The starting design was a 64-residue minibinder that laid two helices across a mostly helical face of its target, a DUF6377 domain-containing protein from Bacteroidota.

Target sequence, possibly a single domain: MNRKIKSGQTADLLKLTSKTVDSNQELRELYQNFDQAFLKIYPTFIQQFNLLLRPDERYAVDPDRNLNQELRVFALIKLGIKDTNKIATFLHYTPRTVYNYRSKVKSKALESDEYFEERVKQVCSDSF

Starting binder: SQRRELIEFFSEFMEALARLLRRARGDRKLVRAIREFMARTRDQFAKLLAKVEEEEEEEEEEEQ

Co-folded model of the target and the binder:
């Protein structure tokens, strides 16, 4: 057994056993509705977003029309919401997590330059 | 505060959807989809804001 568990992680484990199901369920419903509506507006978003990435780094196209955590950040960026703190507030992440996701996904790009997120905003622009 | 941050996000998010609505003019199905999204998001944010307000009130009472 790994002995790197610290007192802070013990407190987090105790929180995981708490009965806060209603709050967590409201967040899950929010993100499910966001994903479904976003992909109804932009049905080819994942396919076209993948064209910005190296082939071996592309996201699976989920037939259930779900976005993963990284794609949800970039869906907000596509909508023009680029402030790391605002994205973190909506997604219930830390600003550091949002920064890390943006950097990680950018490193997967065919063109990993300062214009990557502008290219993301242009994904699906021909659709309407 | 967490409440203020949510309100600021909600305002910006609704402005983004309003821009999409203008670009979708002439496409009745898309306009309906965007309007339904805006309405559902509005209801969900109201619930989240109410919970945040409740949590902030509880914290203030405990600090007295």
């Amino acid at each position: 057994m790994n002995r790197k568990i610290k007192s802070g992680q013990t407190a987090d484990l105790l929180k995981l056993t708490s009965k806060t199901v209603d709050s967590n369920q409201e967040l899950r419903e929010l993100y499910q509705n966001f994903d479904q509506a976003f992909l109804k507006i932009y049905p080819t978003f994942i396919q076209q977003f993948n064209l910005l990435l190296r082939p071996d780094e592309r996201y699976a196209v989920d037939p259930d029309r779900n976005l993963n955590q990284e794609l949800r950040v970039f869906a907000l960026i596509k909508l023009g919401i680029k402030d790391t703190n605002k994205i973190a507030t909506f997604l219930h992440y830390t600003p550091r997590t949002v920064y890390n996701y943006r950097s990680k996904v950018k490193s997967k790009a065919l063109e990993s330059d300062e214009y990557f997120e502008e290219r993301v905003k242009q994904v699906c622009s021909d659709s309407f | 505060s967490q409440r203020r941050e949510l309100i600021e996000f909600f305002s910006e998010f609704m402005e983004a959807l309003a821009r999409l609505l203008r670009r979708a003019r002439g496409d009745r199905k898309l306009v309906r989809a965007i309007r339904e999204f805006m309405a559902r998001t509005r209801d969900q944010f109201a619930k989240l804001l109410a919970k945040v307000e409740e949590e902030e009130e509880e914290e203030e009472e405990e600090e007295q």

On the binder's first helix, Phe9 and Phe13 lay against target Leu76 and Ile81, while Leu20 and Arg23 reached target Phe128. The second helix ran back along the target from Ile41 to Glu26. All structures here were modelled, and every statement about binding is a prediction drawn from those models, not a measurement. Each trial edited the best design so far, called the template.

## Trial 1: positions 23 and 51

Arg23Ala with Lys51Arg was predicted to be deleterious. Binder Arg23 had hydrogen-bonded to the backbone of target Phe128, and Lys51 had rested against target Glu26. The variant could not be placed reliably, and the old contacts alone did not explain the result.

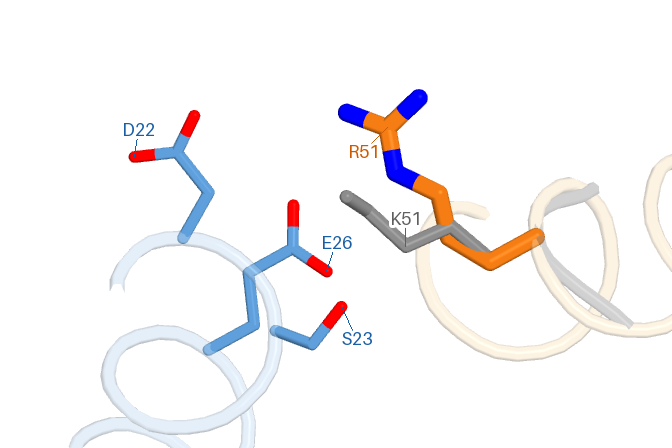
Lys51Arg overlaid on the template's pose, with the old side chain gray, the new one orange, and target Asp22, Ser23 and Glu26 blue. Only one of the repeated predictions is pictured each time, with dashes for its possible hydrogen bonds; the discussion ignores those that don't recur across predictions.

## Trial 2: positions 20 and 30

Leu20Phe and Leu30Thr reduced predicted binding. Both binder leucines had touched target Phe128, with Leu20 also meeting target Tyr42 and Leu79. No dependable pose emerged; the ring may have crowded this patch, or the small, polar threonine covered it poorly.

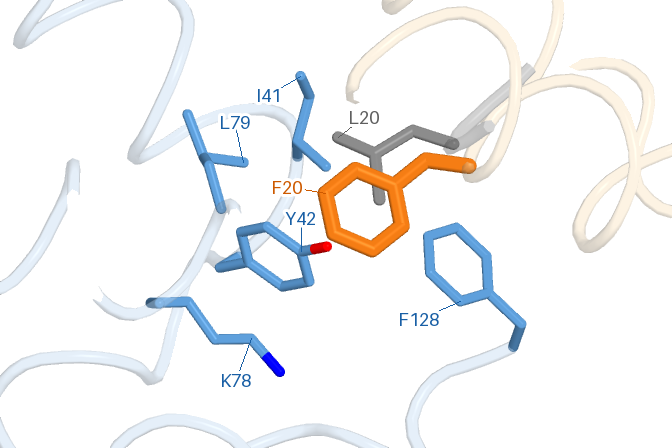
Leu20Phe among target Ile41, Tyr42, Leu79 and Phe128.

## Trial 3: positions 30 and 37

Leu30Phe with Phe37Leu was disfavored by the calculation. Both original residues had contacted target Ile41, and Phe37 also covered target Phe34 and Ala37. The exchange preserved composition but left the pose uncertain, suggesting that the ring's location mattered.

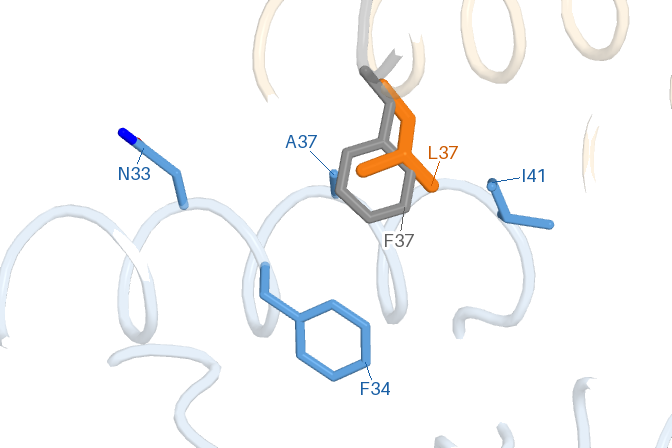
Phe37Leu beside target Asn33, Phe34, Ala37 and Ile41.

## Trial 4: positions 6 and 20

For Leu6Ala and Leu20Arg, the predicted effect was negative. Alanine shortened a side chain that had reached target Thr89, while arginine brought charge to the hydrophobic patch around target Leu79. Either could explain the lack of a convincing pose.

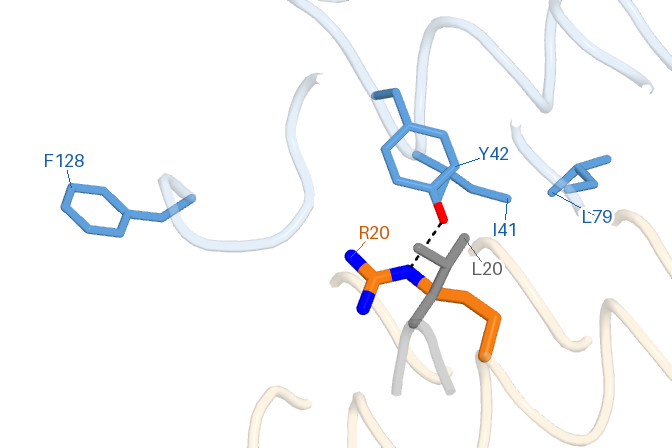
Leu20Arg among target Ile41, Tyr42, Leu79 and Phe128.

## Trial 5: positions 20 and 36

Leu20Tyr with Glu36Asp was predicted to be deleterious. Binder Glu36 had only grazed target Lys40, whereas Leu20 was well packed. Although the pose was unresolved and Leu20 was never edited alone, its replacements pointed toward a preference for a compact aliphatic side chain.

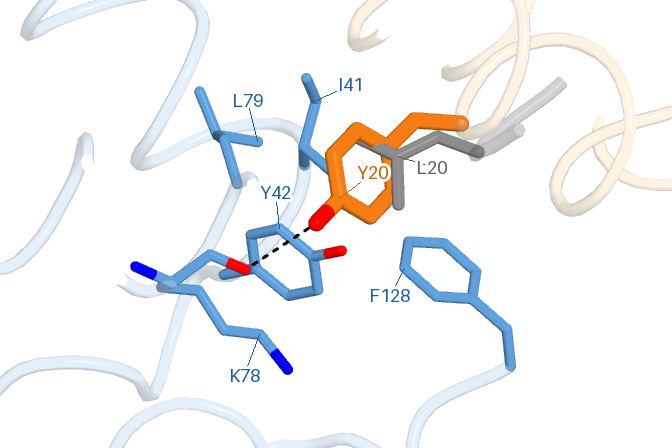
Leu20Tyr near target Ile41, Tyr42, Leu79 and Phe128.

## Trial 6: positions 40 and 45

With Arg40Asp and Phe45Tyr, predicted binding was reduced. Binder Arg40 had lain against target Asn33, and Phe45 against target Phe90. Aspartate may have been too short, or the tyrosine hydroxyl costly to bury, but no reliable model distinguished these possibilities.

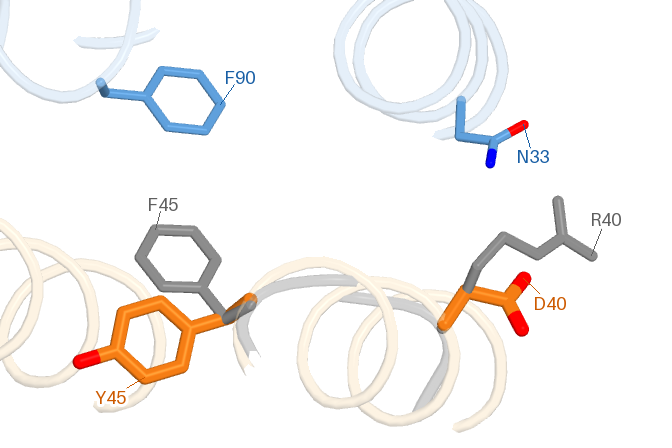
Arg40Asp and Phe45Tyr overlaid on the template's pose, with target Asn33 and Phe90.

## Trial 7: positions 5 and 37

Glu5Tyr and Phe37Tyr greatly improved predicted binding. On the first helix, Glu5 had hydrogen-bonded to target Thr89; Tyr5 instead bonded to target Asn85 and lay against both residues. On the second, Tyr37 kept target Phe34 and Ala37 while trading Ile41 for Asn33.

Elsewhere, binder Glu8 gained a salt bridge to target Lys86 and Leu20 reached target Ile41, though Gln44 lost its contacts with target Glu29 and Asn33. Tyrosine plausibly suited these partly polar sites by combining a broad ring with a hydroxyl. Neither edit could be credited alone, and both entered the template.

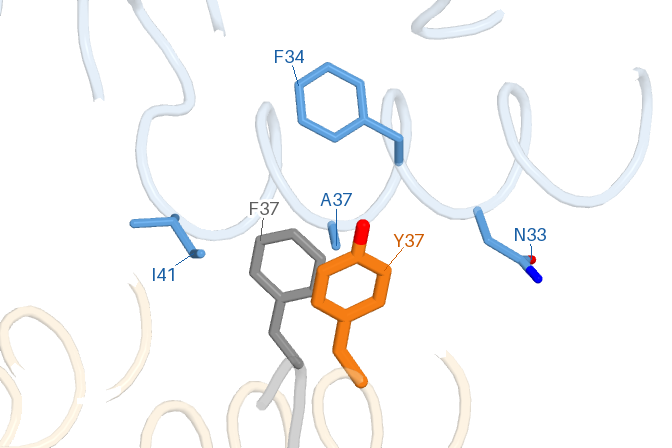
Phe37Tyr beside target Asn33, Phe34, Ala37 and Ile41.

## Trial 8: positions 13 and 51

Phe13Ser with Lys51Tyr was strongly disfavored by the calculation. Binder Phe13 had nestled among target Phe34, Leu79 and Ile81, while Lys51 now only brushed target Ser23. The variant had no trustworthy pose, and losing the central ring seemed the likelier cause.

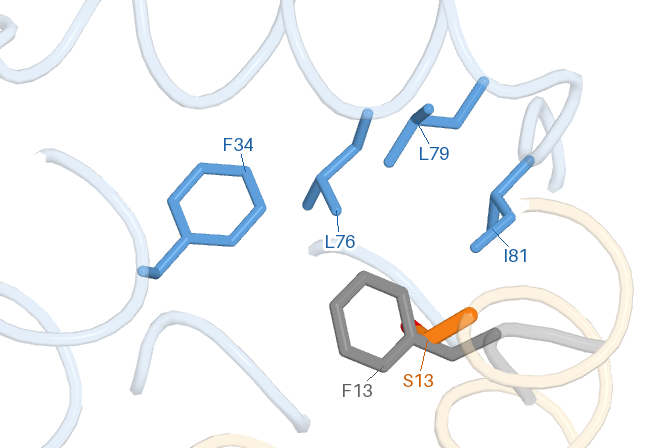
Phe13Ser overlaid on the template's pose, with target Phe34, Leu76, Leu79 and Ile81.

## Trial 9: positions 33 and 51

Ala33Val with Lys51Arg was predicted to be beneficial. Valine turned a marginal contact with target Lys40 into packing, and arginine formed a salt bridge with target Glu26. Binder Ala24 also gained contact with target Phe128. Extra reach at either second-helix position may have helped, and both edits were carried forward.

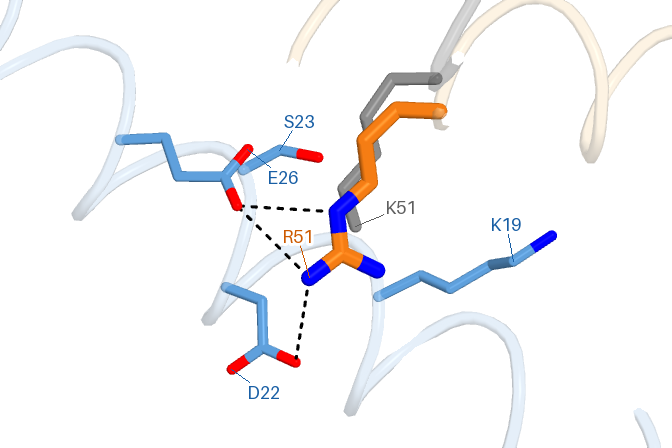
Lys51Arg near target Lys19, Asp22, Ser23 and Glu26.

## Trial 10: positions 12 and 33

The predicted effect of Glu12Thr and Val33Glu was strongly negative. Binder Thr12 touched target Lys86 and Phe90 but gave up glutamate's salt bridge to Lys86. The binder shifted, and Tyr5 lost target Asn85. A new salt bridge from Glu33 to target Lys40 apparently could not compensate.

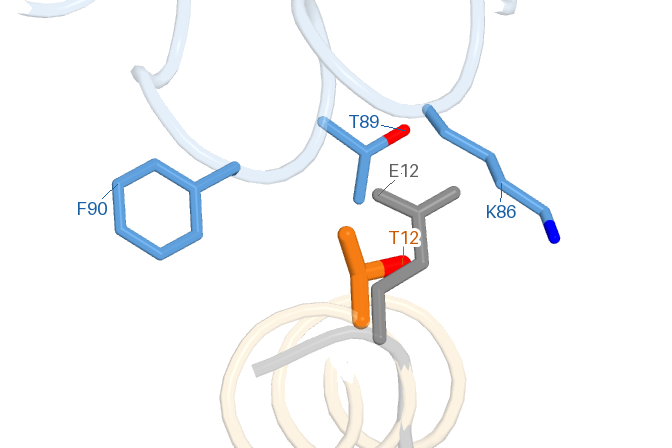
Glu12Thr near target Lys86, Thr89 and Phe90, with the template overlaid on the new pose.

## Trial 11: positions 45 and 58

Phe45Asp and Glu58Gln sharply reduced predicted binding. Aspartate put a charge where a ring had met target Phe90, and glutamine removed the charge that had paired with target Lys15 and Lys19. With no credible pose, either loss could have been responsible.

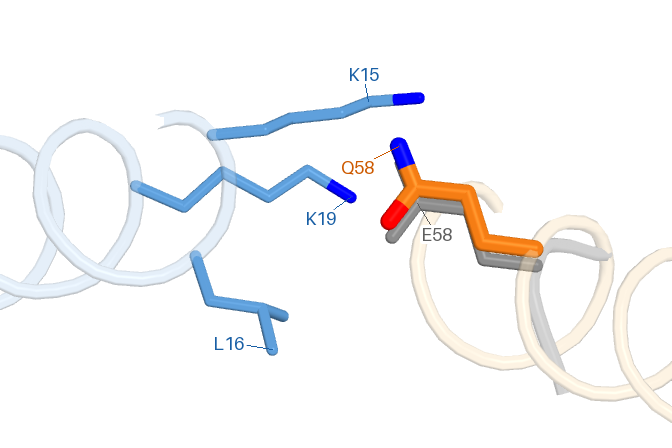
Glu58Gln overlaid on the template's pose, with target Lys15, Leu16 and Lys19.

## Trial 12: positions 8 and 48

Glu8Arg with Leu48Asp was predicted to be highly deleterious. Binder Glu8 had leaned on target Lys86, and Leu48 had lightly touched target Leu27 and Leu30. Placement became uncertain, perhaps because arginine repelled the lysine or aspartate sat poorly beside the leucines.

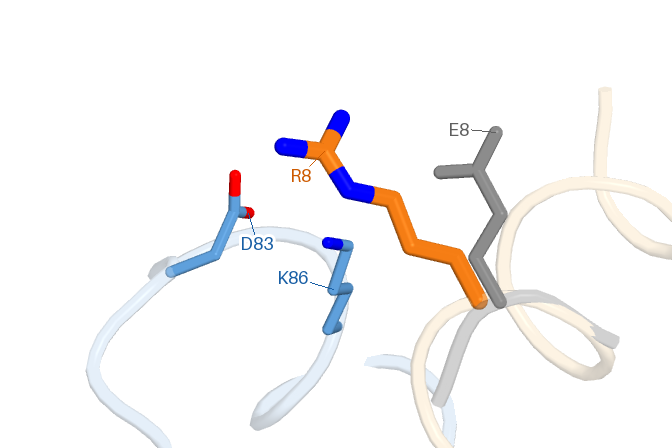
Glu8Arg overlaid on the template's pose, with target Asp83 and Lys86.

## Trial 13: positions 12 and 24

Glu12Thr and Ala24Leu were heavily disfavored by the calculation. Threonine again removed the charge paired with target Lys86, while leucine added bulk where alanine already met target Phe128. Crowding may have compounded the lost salt bridge, though no dependable pose showed this.

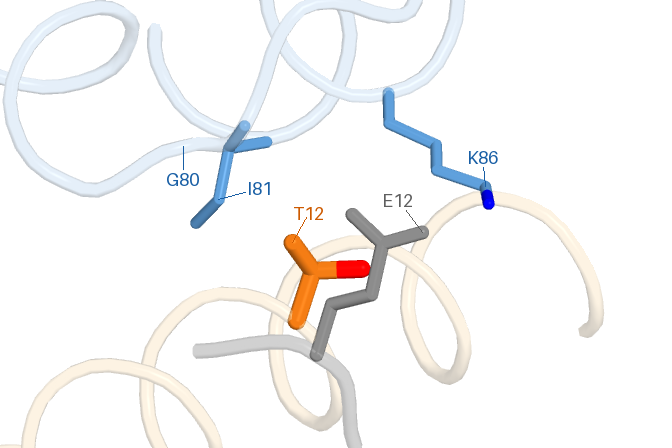
Glu12Thr overlaid on the template's pose, with target Gly80, Ile81 and Lys86.

## Trial 14: positions 23 and 33

Arg23Ala with Val33Glu was predicted to be about neutral, and the template was kept. Binder Ala23 still touched target Phe128 without arginine's hydrogen bonds to the Ser125 and Phe128 backbone, while Glu33 scarcely reached target Lys40. Unless the edits offset each other, those bonds and the valine packing contributed little.

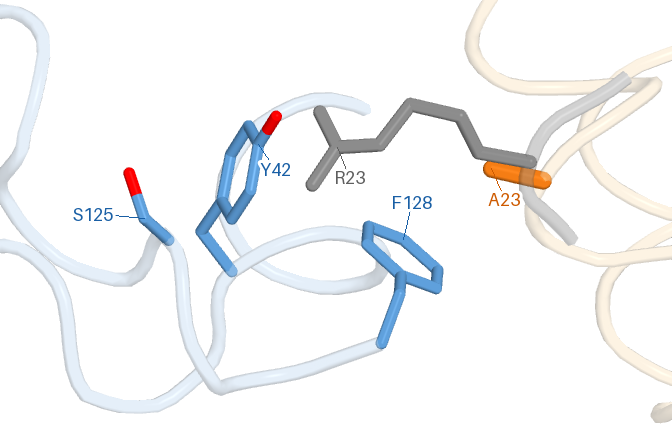
Arg23Ala beside target Tyr42, Ser125 and Phe128.

## Trial 15: positions 12 and 55

With Glu12Thr and Glu55Ile, predicted binding was reduced. Binder Ile55 reached target Lys19, where glutamate had lacked a steady partner, but Thr12 traded the salt bridge with target Lys86 for contact with Thr89. The pose shifted, moving Tyr5 from target Asn85 and Thr89 to Leu13 and His92. Glu12Thr had now been disfavored with every partner edit, suggesting that the salt bridge held the first helix in register.

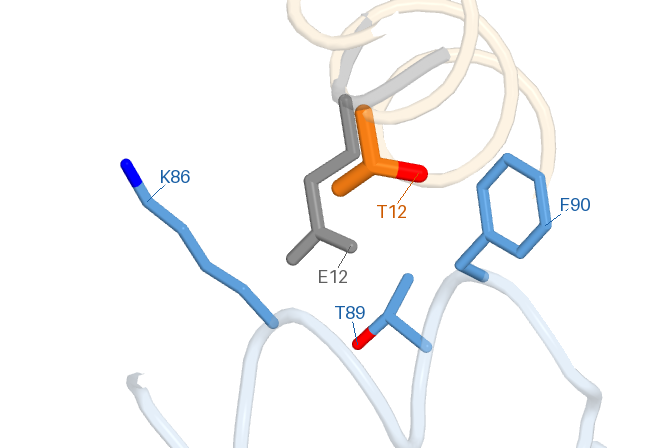
Glu12Thr with target Lys86, Thr89 and Phe90, the template superposed on the new pose.

## Trial 16: positions 9 and 44

Phe9Gln and Gln44Ile had a strongly negative predicted effect. Binder Phe9 had sat among target Leu76, Ile81, Lys86 and Phe90, and Gln44 had hydrogen-bonded to target Asn33. The pose was unresolved, but glutamine probably filled the hydrophobic site poorly, and isoleucine's side chain cannot hydrogen-bond.

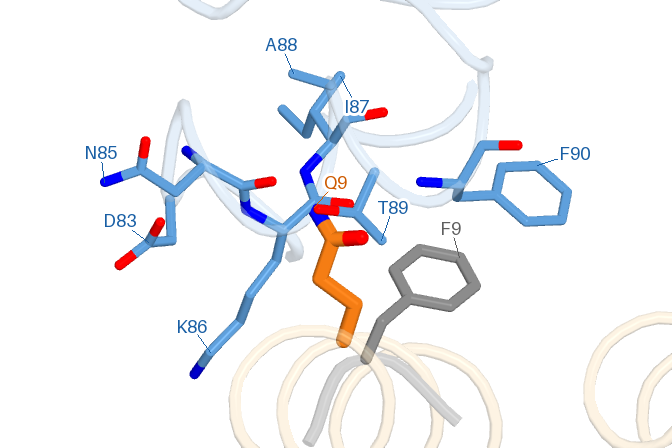
Phe9Gln overlaid on the template's pose, near target Lys86, Thr89 and Phe90.

## Trial 17: positions 6 and 9

Leu6Val with Phe9Arg greatly reduced predicted binding. Valine offered less reach toward target Thr89 and generally suits helices less well, while arginine put charge into the largely nonpolar site around target Phe90. No reliable placement emerged, again consistent with a need for the ring at binder position 9.

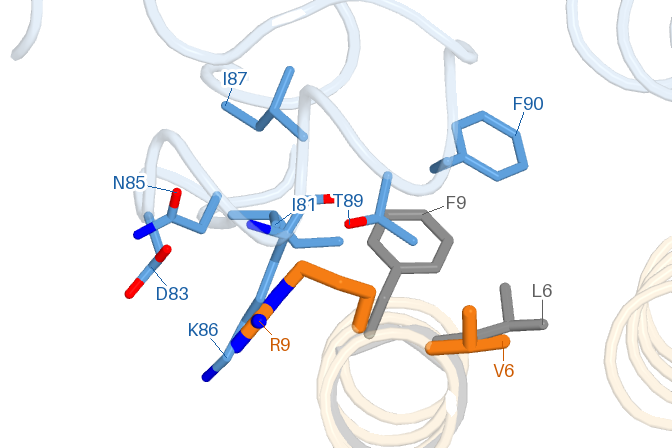
Phe9Arg and Leu6Val overlaid on the template's pose, near target Ile81, Lys86, Thr89 and Phe90.

## Trial 18: positions 24 and 37

Ala24Val with Tyr37His was predicted to be strongly deleterious. Binder Val24 retained contact with target Phe128. His37 gained a hydrogen bond to target Asn33 but lost Phe34, so the smaller, more polar ring may have sacrificed valuable packing. A cost from added bulk at position 24 could not be excluded.

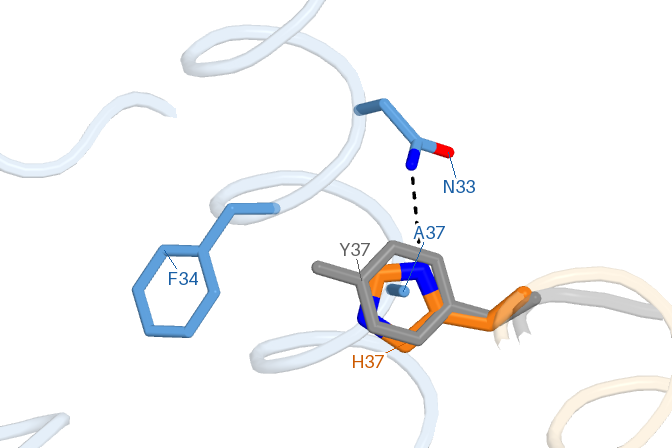
Tyr37His beside target Asn33, Phe34 and Ala37.

## The resulting design

The best design came from trial 9 and carried Glu5Tyr, Ala33Val, Phe37Tyr and Lys51Arg. Its interface was modelled with confidence, and its predicted binding was greatly improved over the start.

Final binder: SQRRYLIEFFSEFMEALARLLRRARGDRKLVRVIREYMARTRDQFAKLLARVEEEEEEEEEEEQ

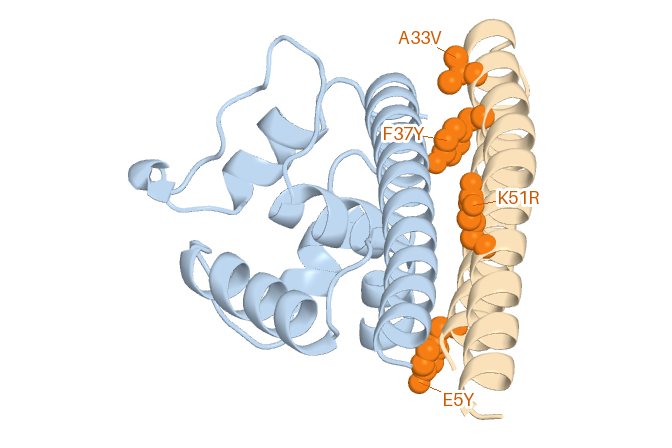
The final complex, with the target pale blue, the binder pale orange and the side chains that differ from the start as orange spheres.

The predictions favored a hydrophobic center: binder Phe9, Phe13 and Phe45 over the surface formed by target Phe34, Leu76, Leu79, Ile81 and Phe90, with binder Leu20 and Leu30 against target Ile41 and Phe128. Tyrosines at 5 and 37, each beside a target asparagine, together gave the largest predicted gain. Around that center, the favored design paired charges, setting binder Glu12 against target Lys86, Arg51 against target Glu26, and Glu58 against target Lys15 and Lys19. Of these, Glu12 had the most consistent support. Positions 23 and 33 appeared more tolerant.

Because edits always came in pairs, single-position preferences remain inferences. The calculation disfavored designs with polar or charged replacements for the central phenylalanines or Leu48, aromatic or charged residues at 20, more bulk than alanine at 24, leucine or histidine at 37, or the loss of either glutamate facing target Lys86.